# Editing a Minibinder Against a Bacterial GIY-YIG Nuclease Family Protein

We start with a helical minibinder of 79 residues, modelled against a bacterial GIY-YIG nuclease family protein. All the structures and binding effects we discuss are computed, and none is measured.

The target: MDKKLRREALTEYRERKVYPGIFALHCDPAGQIWVGKAPDLATIENRMRFMLSSGSVAQPEFKSAIEAYGPDVFRFEELERLEPDLTPMARDTELKSRLAHWAEKLGARTI

The starting binder: MKKFKKLVIKFFKNLSDKDFKIMIKYADILGDIYLTNPEADDDYWAKMGKKMVKHMRKEGASKKAIKAFKKFFKEFLKQ

In silico complex, binder last:
Amino acid sequence: MDKKLRREALTEYRERKVYPGIFALHCDPAGQIWVGKAPDLATIENRMRFMLSSGSVAQPEFKSAIEAYGPDVFRFEELERLEPDLTPMARDTELKSRLAHWAEKLGARTI
Amino acid sequence: MKKFKKLVIKFFKNLSDKDFKIMIKYADILGDIYLTNPEADDDYWAKMGKKMVKHMRKEGASKKAIKAFKKFFKEFLKQ
Repeated sequence: MDKKLRREALTEYRERKVYPGIFALHCDPAGQIWVGKAPDLATIENRMRFMLSSGSVAQPEFKSAIEAYGPDVFRFEELERLEPDLTPMARDTELKSRLAHWAEKLGARTI
Repeated sequence: MKKFKKLVIKFFKNLSDKDFKIMIKYADILGDIYLTNPEADDDYWAKMGKKMVKHMRKEGASKKAIKAFKKFFKEFLKQ
């Protein structure tokens, strides 16, 4: 059983597609929405949870919200998924464009 | 990135199932942070590595797994 589960996990890890995209973190008590670019939407929530809990976020306003309400207050939301297998240049260009769109639409700050 | 995934499998495939899941999680986090911080210096990565190891211990990663992760981390950053 453990070896079968390991083989399945390795196969899944090797074969998954990487979808870039845009995500939001909501700090509802502060009435704040933050939007960011994700090179890989499948891992971005784990990354943000780690960054929040380890005190690794750089932005002062983001740090202030963490200090006021704690790192667990932030609610994650996937906003948009881009095409997989874009070239790095095309991906970065599209992420920048879509980030600006969502920041304006939601009145959000960018991470 | 095919090279990144091969490196992850190389260092972690022989760990326990619990350790394997933790290492995959943190390897993916490392890859994401690397892609989004192209100007980060060695001091940034040294501090980040210490934070990741601290969190892995809290999540119950074995000493064997953490040793493997440190080797992976060093090898990855040489790229």

The binder's first helix lies against the target's Leu10, Tyr13 and Arg14, and the loop after it meets target Arg6. Its second helix runs from there past target Tyr13 to Pro39, Arg47 and Phe50. Its third helix covers target Phe50 and Ser54.

Each step edits the binder and compares the result with the baseline, the best design so far.

## 1. K13Y + D32E

The predicted effect of K13Y + D32E on binding is detrimental. In the binder's loop, Tyr13 keeps the backbone hydrogen bond to target Arg6 and adds contact with target Leu10. On the second helix, Glu32 still meets target Thr43 and Arg47, and is no longer close to the like-charged target Asp40. However, binder Asp28 loses its salt bridge to target Arg16. That may be the cost, though we cannot assign it to either edit. We keep the starting design.

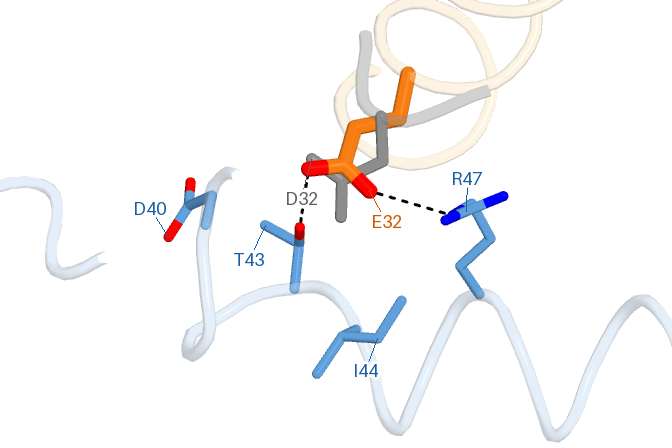
D32E near target Asp40, Thr43 and Arg47, with the old side chain gray, the new one orange and target residues blue. Dashes in these pictures mark polar contacts in a single prediction; the discussion ignores those that don't recur across predictions.

## 2. D32S

With D32S alone, we expect binding to increase greatly. The binder's Asp32 hydrogen-bonds to target Thr43, but holds a negative charge near target Asp40. Serine gives up that bond, removes the charge and hydrogen-bonds to target Arg47 through both backbone and side chain. A small, neutral, polar residue seems to suit this spot better than either acid. D32S enters the baseline.

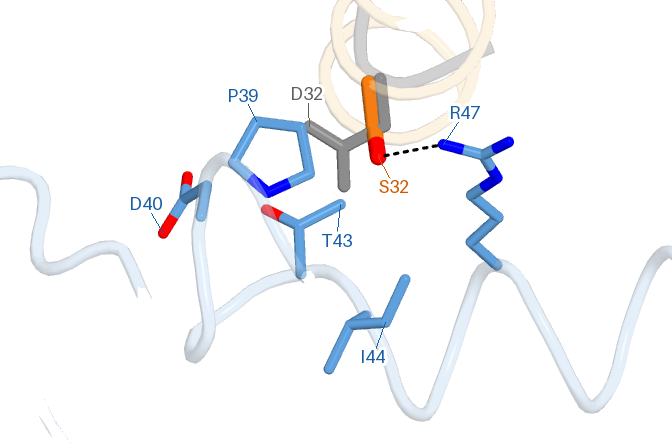
D32S among target Pro39, Asp40, Thr43 and Arg47.

## 3. K5E + H55P

K5E + H55P makes the binder a much poorer partner, by prediction. On the first helix, Lys5 hydrogen-bonds to the backbone of target Tyr13 and Arg16. Glutamate cannot donate those bonds and keeps only contact with Tyr13. On the third helix, replacing His55 with proline preserves contact with target Phe50, loses Ser54, and may strain the helix. Either edit could be responsible, and neither is kept.

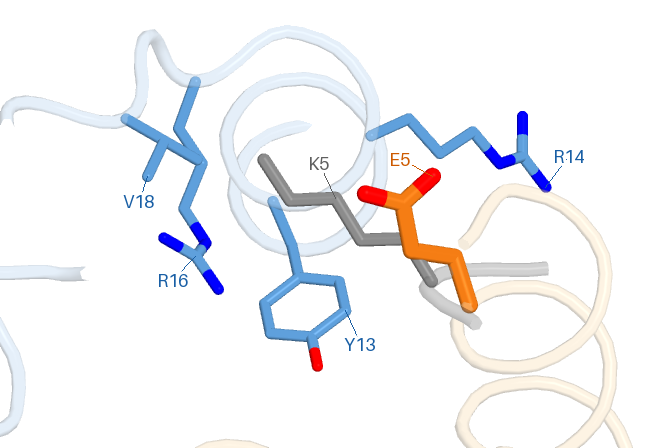
K5E beside target Tyr13, Arg14 and Arg16.

## 4. K5D + I29D

Relative to the baseline, K5D + I29D is predicted to strongly disfavor the complex. Both acids find salt bridges, binder Asp5 with target Arg14 and binder Asp29 with target Arg47. But the pose shifts, the backbone bonds made by Lys5 vanish, and binder Val8 leaves target Tyr13. Position 29, on the second helix, also puts a charge against target Phe50, where isoleucine offered a nonpolar surface. The new charge pairs apparently cannot repay all this, so the baseline stands.

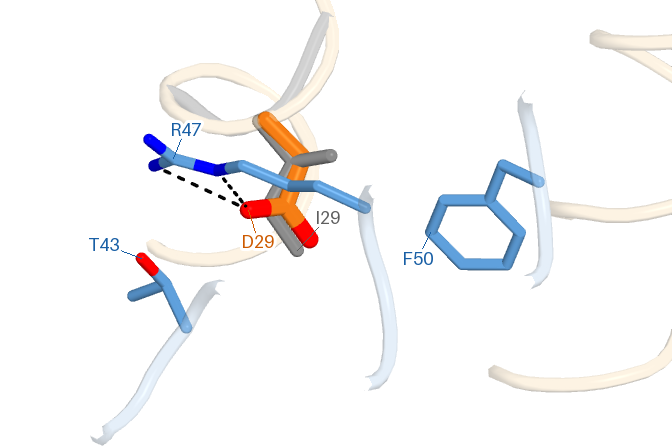
I29D near target Thr43, Arg47 and Phe50, with the old binder laid onto the new pose.

## 5. K5R + E75I

The bottom line on K5R + E75I is improved predicted binding. Like lysine, the binder's Arg5 donates a hydrogen bond to the backbone of target Arg16, and it now lies against that residue as well as Tyr13 and Arg14. Binder Lys6 also gains contact with target Arg14. Position 75, on the fourth helix, has no lasting target contact before or after. Arginine's broad, flat end is the likelier explanation, though it is not tested alone. We carry both edits forward.

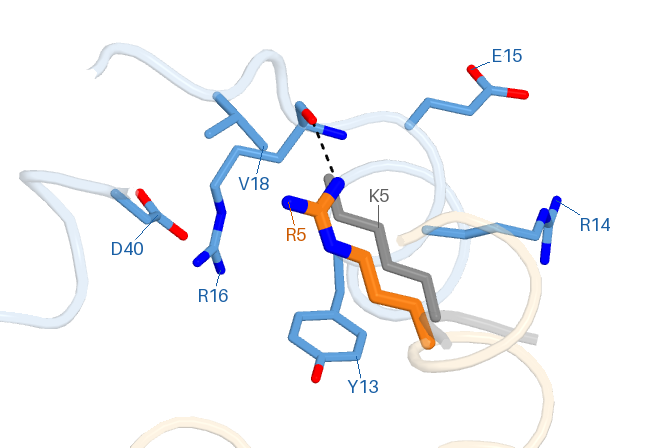
K5R alongside target Tyr13, Arg14 and Arg16.

## 6. F12Y + K51M

F12Y + K51M has an unfavorable effect on computed binding. Binder position 12 only grazes target Arg6 with either ring. On the third helix, Met51 still rests against target Phe50 and Ser54, but lacks the amino group with which Lys51 hydrogen-bonds to target Ser56. Binder Ile33 and Met48 also lose touch with target Met51. These losses plausibly explain the result, and we drop the pair.

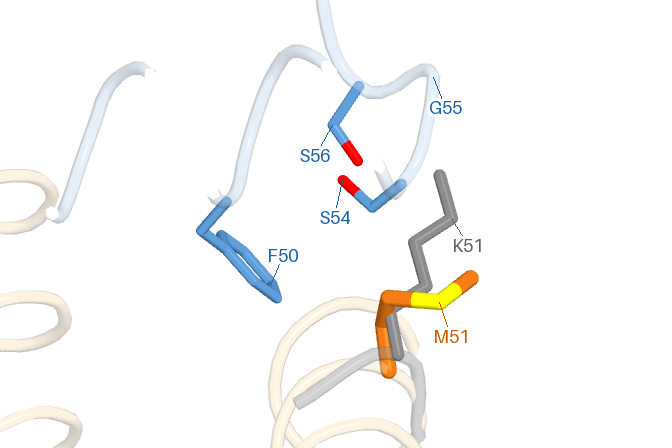
K51M next to target Phe50, Ser54 and Ser56.

## 7. K6T + M48I

With K6T + M48I, binding is expected to stay about level. The binder's Thr6 only brushes target Arg14, which lysine lay against. Its Ile48 makes just glancing contact with target Phe50 and Ser56, where methionine covered Phe50 and Met51. Those closer contacts seem dispensable, but with no gain, the baseline stays.

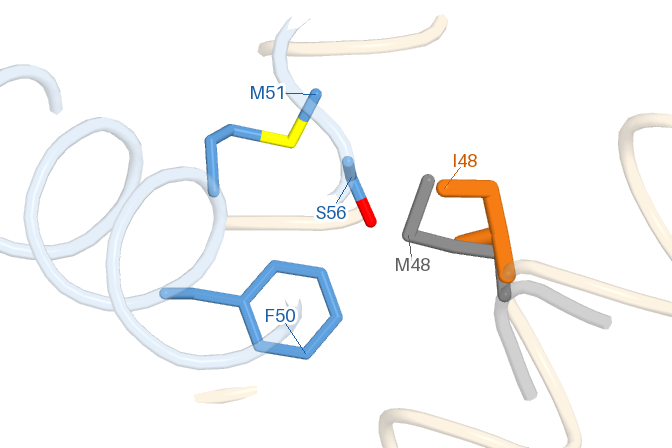
M48I near target Phe50, Met51 and Ser56.

## 8. I29R

I29R is predicted to make the binder bind far worse. The binder's Ile29 nestles among target Asn46, Arg47 and Phe50. The variant cannot be placed reliably, so we have no new contacts to read. A long, positive side chain would presumably crowd this spot and repel Arg47. Together with the aspartate in step 4, this suggests that the position needs to be nonpolar. Isoleucine stays.

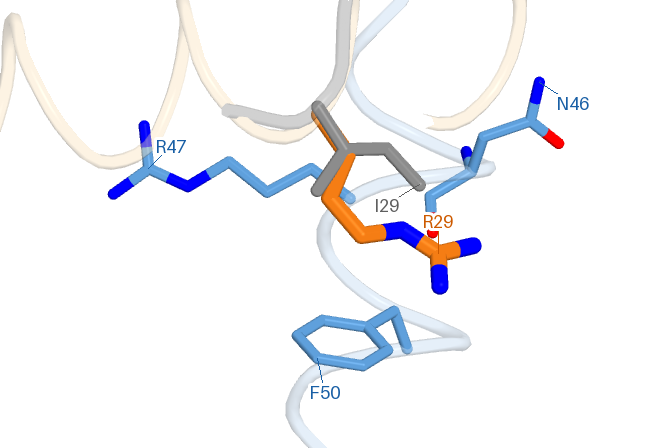
I29R by target Asn46, Arg47 and Phe50, with the variant laid onto the earlier design's pose.

## 9. K6I + D17E

In the model, K6I + D17E leaves complex formation essentially unaffected. Binder Ile6 touches target Arg14, as lysine does. At the start of the second helix, Glu17 keeps contact with target Met1, but loses the hydrogen bond to its backbone and the salt bridge to target Arg6 that Asp17 makes. These polar contacts may be worth little, perhaps because water competes for them. The baseline is unchanged.

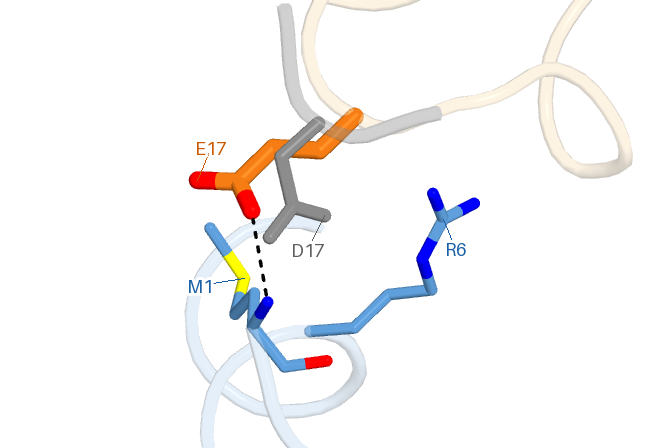
D17E with target Met1 and Arg6.

## 10. K13G + Y34K

For K13G + Y34K, the verdict is better predicted binding. The binder's Gly13 keeps the backbone hydrogen bond to target Arg6, and position 34, on the second helix, makes no persistent target contact as either residue. Binder Lys6 and Ile9 actually lose contact with target Arg14, as does Ile33 with target Met51, so contacts do not explain the gain. Glycine may ease the turn of the loop, or help by removing a positive charge near Arg6. Both edits join the baseline.

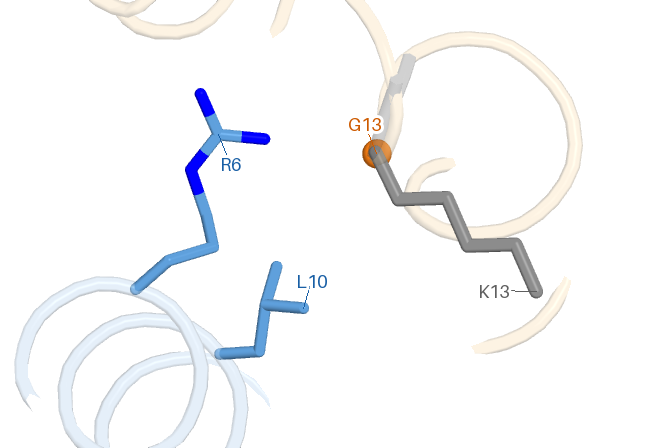
K13G near target Arg6 and Leu10.

## 11. L35K + K51E

The computed effect of L35K + K51E is detrimental. The binder's Leu35 leans on target Pro39. Lysine loses that contact, and so does neighboring Thr36. Binder Glu51 stays against target Phe50 and Ser54, but has no hydrogen bond to Ser56. Both replacements of Lys51 have now lost that bond and fared worse, which hints at its value, although each comes with a second edit. We keep neither change.

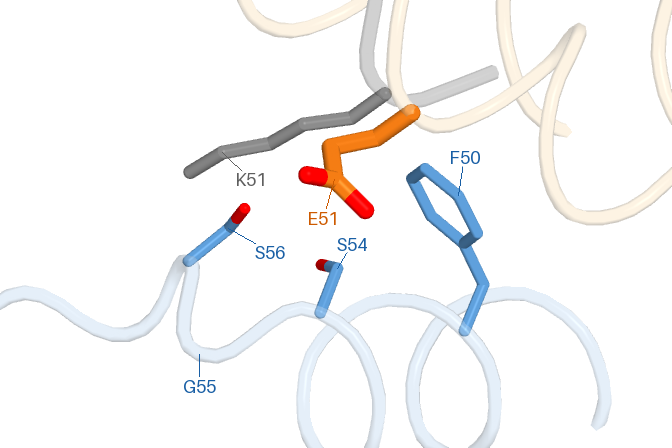
K51E beside target Phe50, Ser54 and Ser56.

## 12. L35A + T36D

With L35A + T36D in place, expected binding stays roughly level. Both positions, at the end of the binder's second helix, let go of target Pro39. Meanwhile, Asp36 forms a salt bridge with target Arg47, where threonine made a hydrogen bond. The charge pair may offset the lost packing, or Pro39 may simply matter little. The baseline holds.

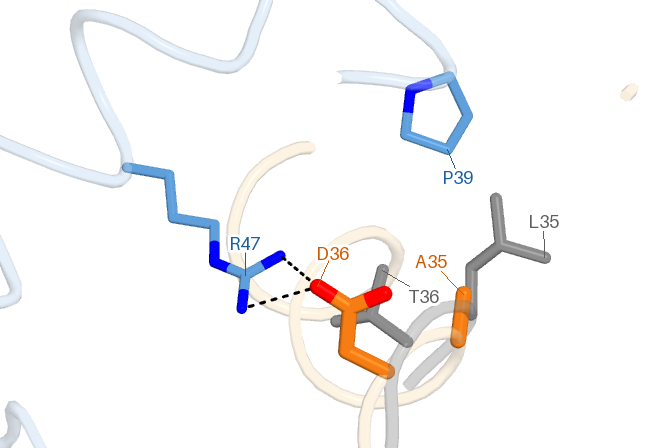
T36D and L35A with target Pro39 and Arg47.

## 13. N37F

N37F weakens binding in the prediction. Asn37, in the loop after the binder's second helix, is in faint contact with target Arg47, and phenylalanine finds no stable partner on the target. Binder Thr36 moves its packing from target Pro39 to Arg47. The large ring may disturb the loop while burying nothing at the interface. We retain asparagine.

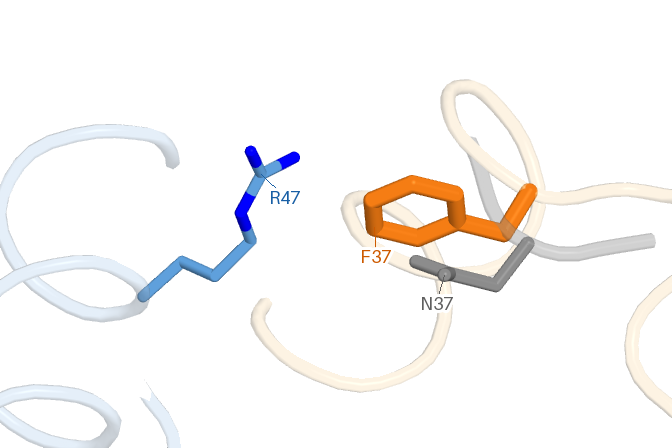
N37F near target Arg47.

## 14. I9L + I24V

Compared with the baseline, I9L + I24V seems to leave the modelled complex about as favorable. On the binder's first helix, Leu9 exchanges isoleucine's contact with target Leu10 for one with Arg14, while staying on target Tyr13. On the second helix, the smaller Val24 still reaches Tyr13, as isoleucine does. This patch appears to accept similar aliphatic side chains. We stay with the baseline.

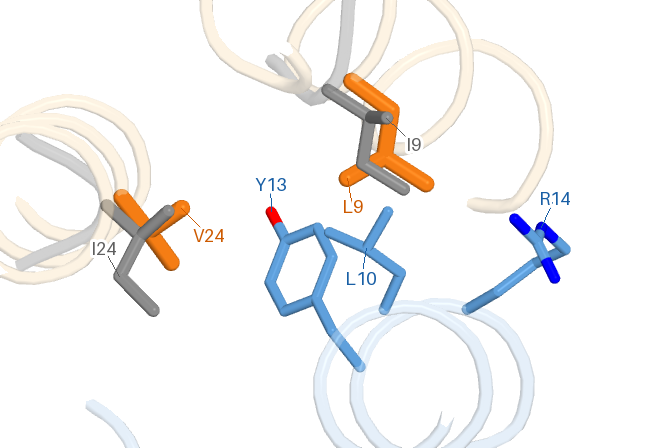
I9L and I24V around target Leu10, Tyr13 and Arg14.

## 15. G13K + L35F

G13K + L35F comes down to poorer predicted binding. The binder's restored Lys13 keeps the backbone bond to target Arg6 and adds contact with Leu10. Its Phe35 keeps leucine's contact with target Pro39 and extends to Arg91. So added contact does not guarantee a gain. The result fits a preference for glycine at 13, but phenylalanine could also be responsible. Neither edit goes forward.

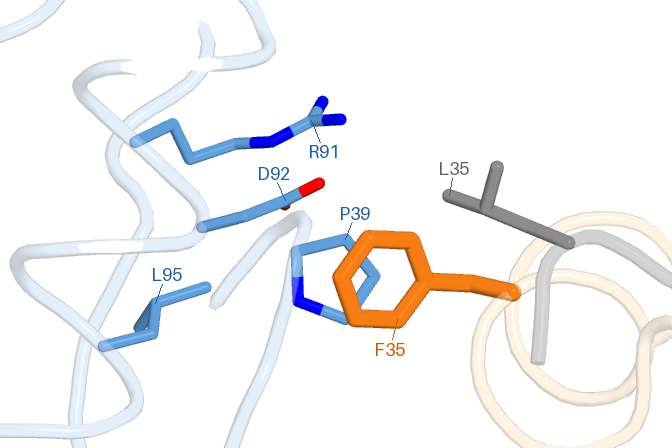
L35F with target Pro39, Arg91, Asp92 and Leu95.

## 16. S16A + K25Y

The predicted effect of S16A + K25Y is unfavorable. Binder position 16, in the first loop, skims target Arg6 either way. On the second helix, Tyr25 keeps lysine's contact with target Asn46 and adds a hydrogen bond to its backbone. Elsewhere, though, binder Arg5 loses its bonds to the backbone of target Tyr13 and Arg14, and binder Asp28 no longer packs against Tyr13. A local gain may be costing a better grip elsewhere, and the baseline remains.

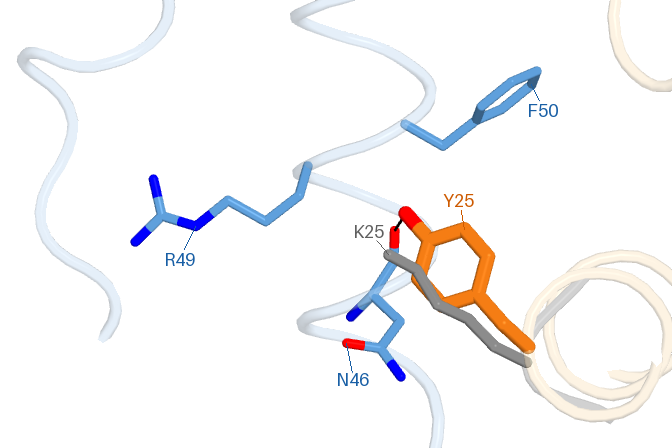
K25Y beside target Asn46, Arg49 and Phe50.

## 17. R5Y + M48R

With R5Y + M48R, we expect binding to fall sharply. The model finds no dependable arrangement for the complex, so we reason from the old contacts. Tyrosine is unlikely to reproduce the bonds from binder Arg5 to the backbone of target Tyr13, Arg14 and Arg16. Arginine at binder position 48 would bring a charge to the nonpolar target Phe50 and Met51. Either could do the damage, and we discard both.

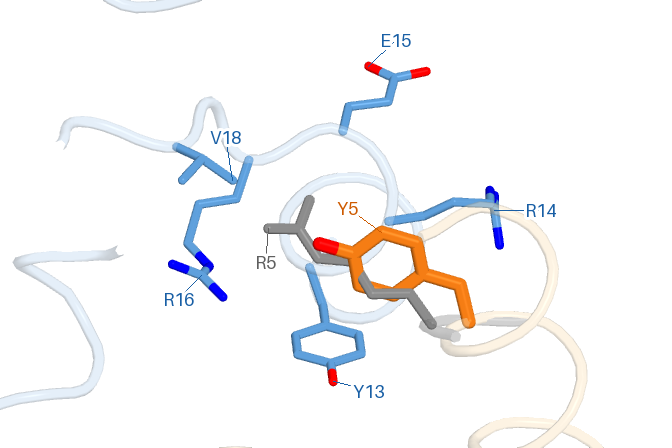
R5Y near target Tyr13, Arg14 and Arg16, with the variant laid onto the earlier design's pose.

## What this target wants

The best design overall is the baseline from step 10, carrying K5R + K13G + D32S + Y34K + E75I. Its predicted binding is far better than that of the start, and its interface is modelled with confidence.

The final binder: MKKFRKLVIKFFGNLSDKDFKIMIKYADILGSIKLTNPEADDDYWAKMGKKMVKHMRKEGASKKAIKAFKKFFKIFLKQ

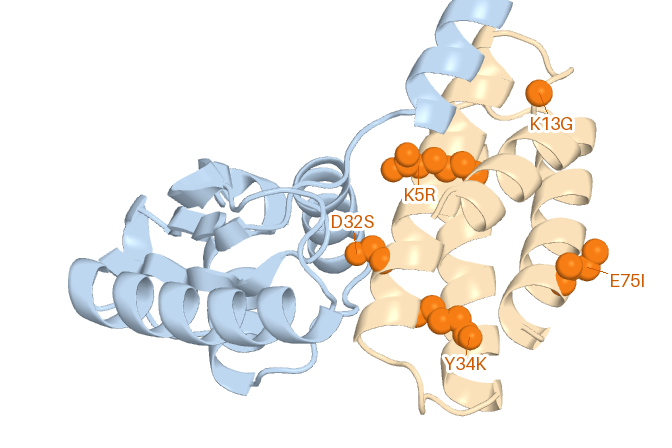
The whole final complex, with the target pale blue, the binder pale orange and the side chains that differ from the start as orange spheres.

The predictions most clearly favor a small, neutral hydrogen-bonding residue at binder position 32, facing target Arg47, and a nonpolar one at 29, against target Phe50. Single edits support both. With less certainty, since the edits come in pairs, they favor arginine at binder position 5 to reach the target backbone from Tyr13 to Arg16, glycine at 13 beside target Arg6, and lysine at 51 to bond with target Ser56.

Around these positions, the modelled interface uses aliphatic binder residues at 8, 9 and 24 against target Tyr13, and binder Asp28 to link Tyr13 and Arg16. Binder Tyr26, Met52 and His55 help cover target Phe50. Binder positions 6 and 17 appear more forgiving.

The predictions argue against an acid at binder position 32, a charge at 29, an acid or tyrosine at 5, and phenylalanine at 37. Although this target displays many arginines, adding acids to meet them brings no predicted gain here. What the predictions favor is nonpolar cover for target Tyr13 and Phe50, with well-placed hydrogen bonds around it.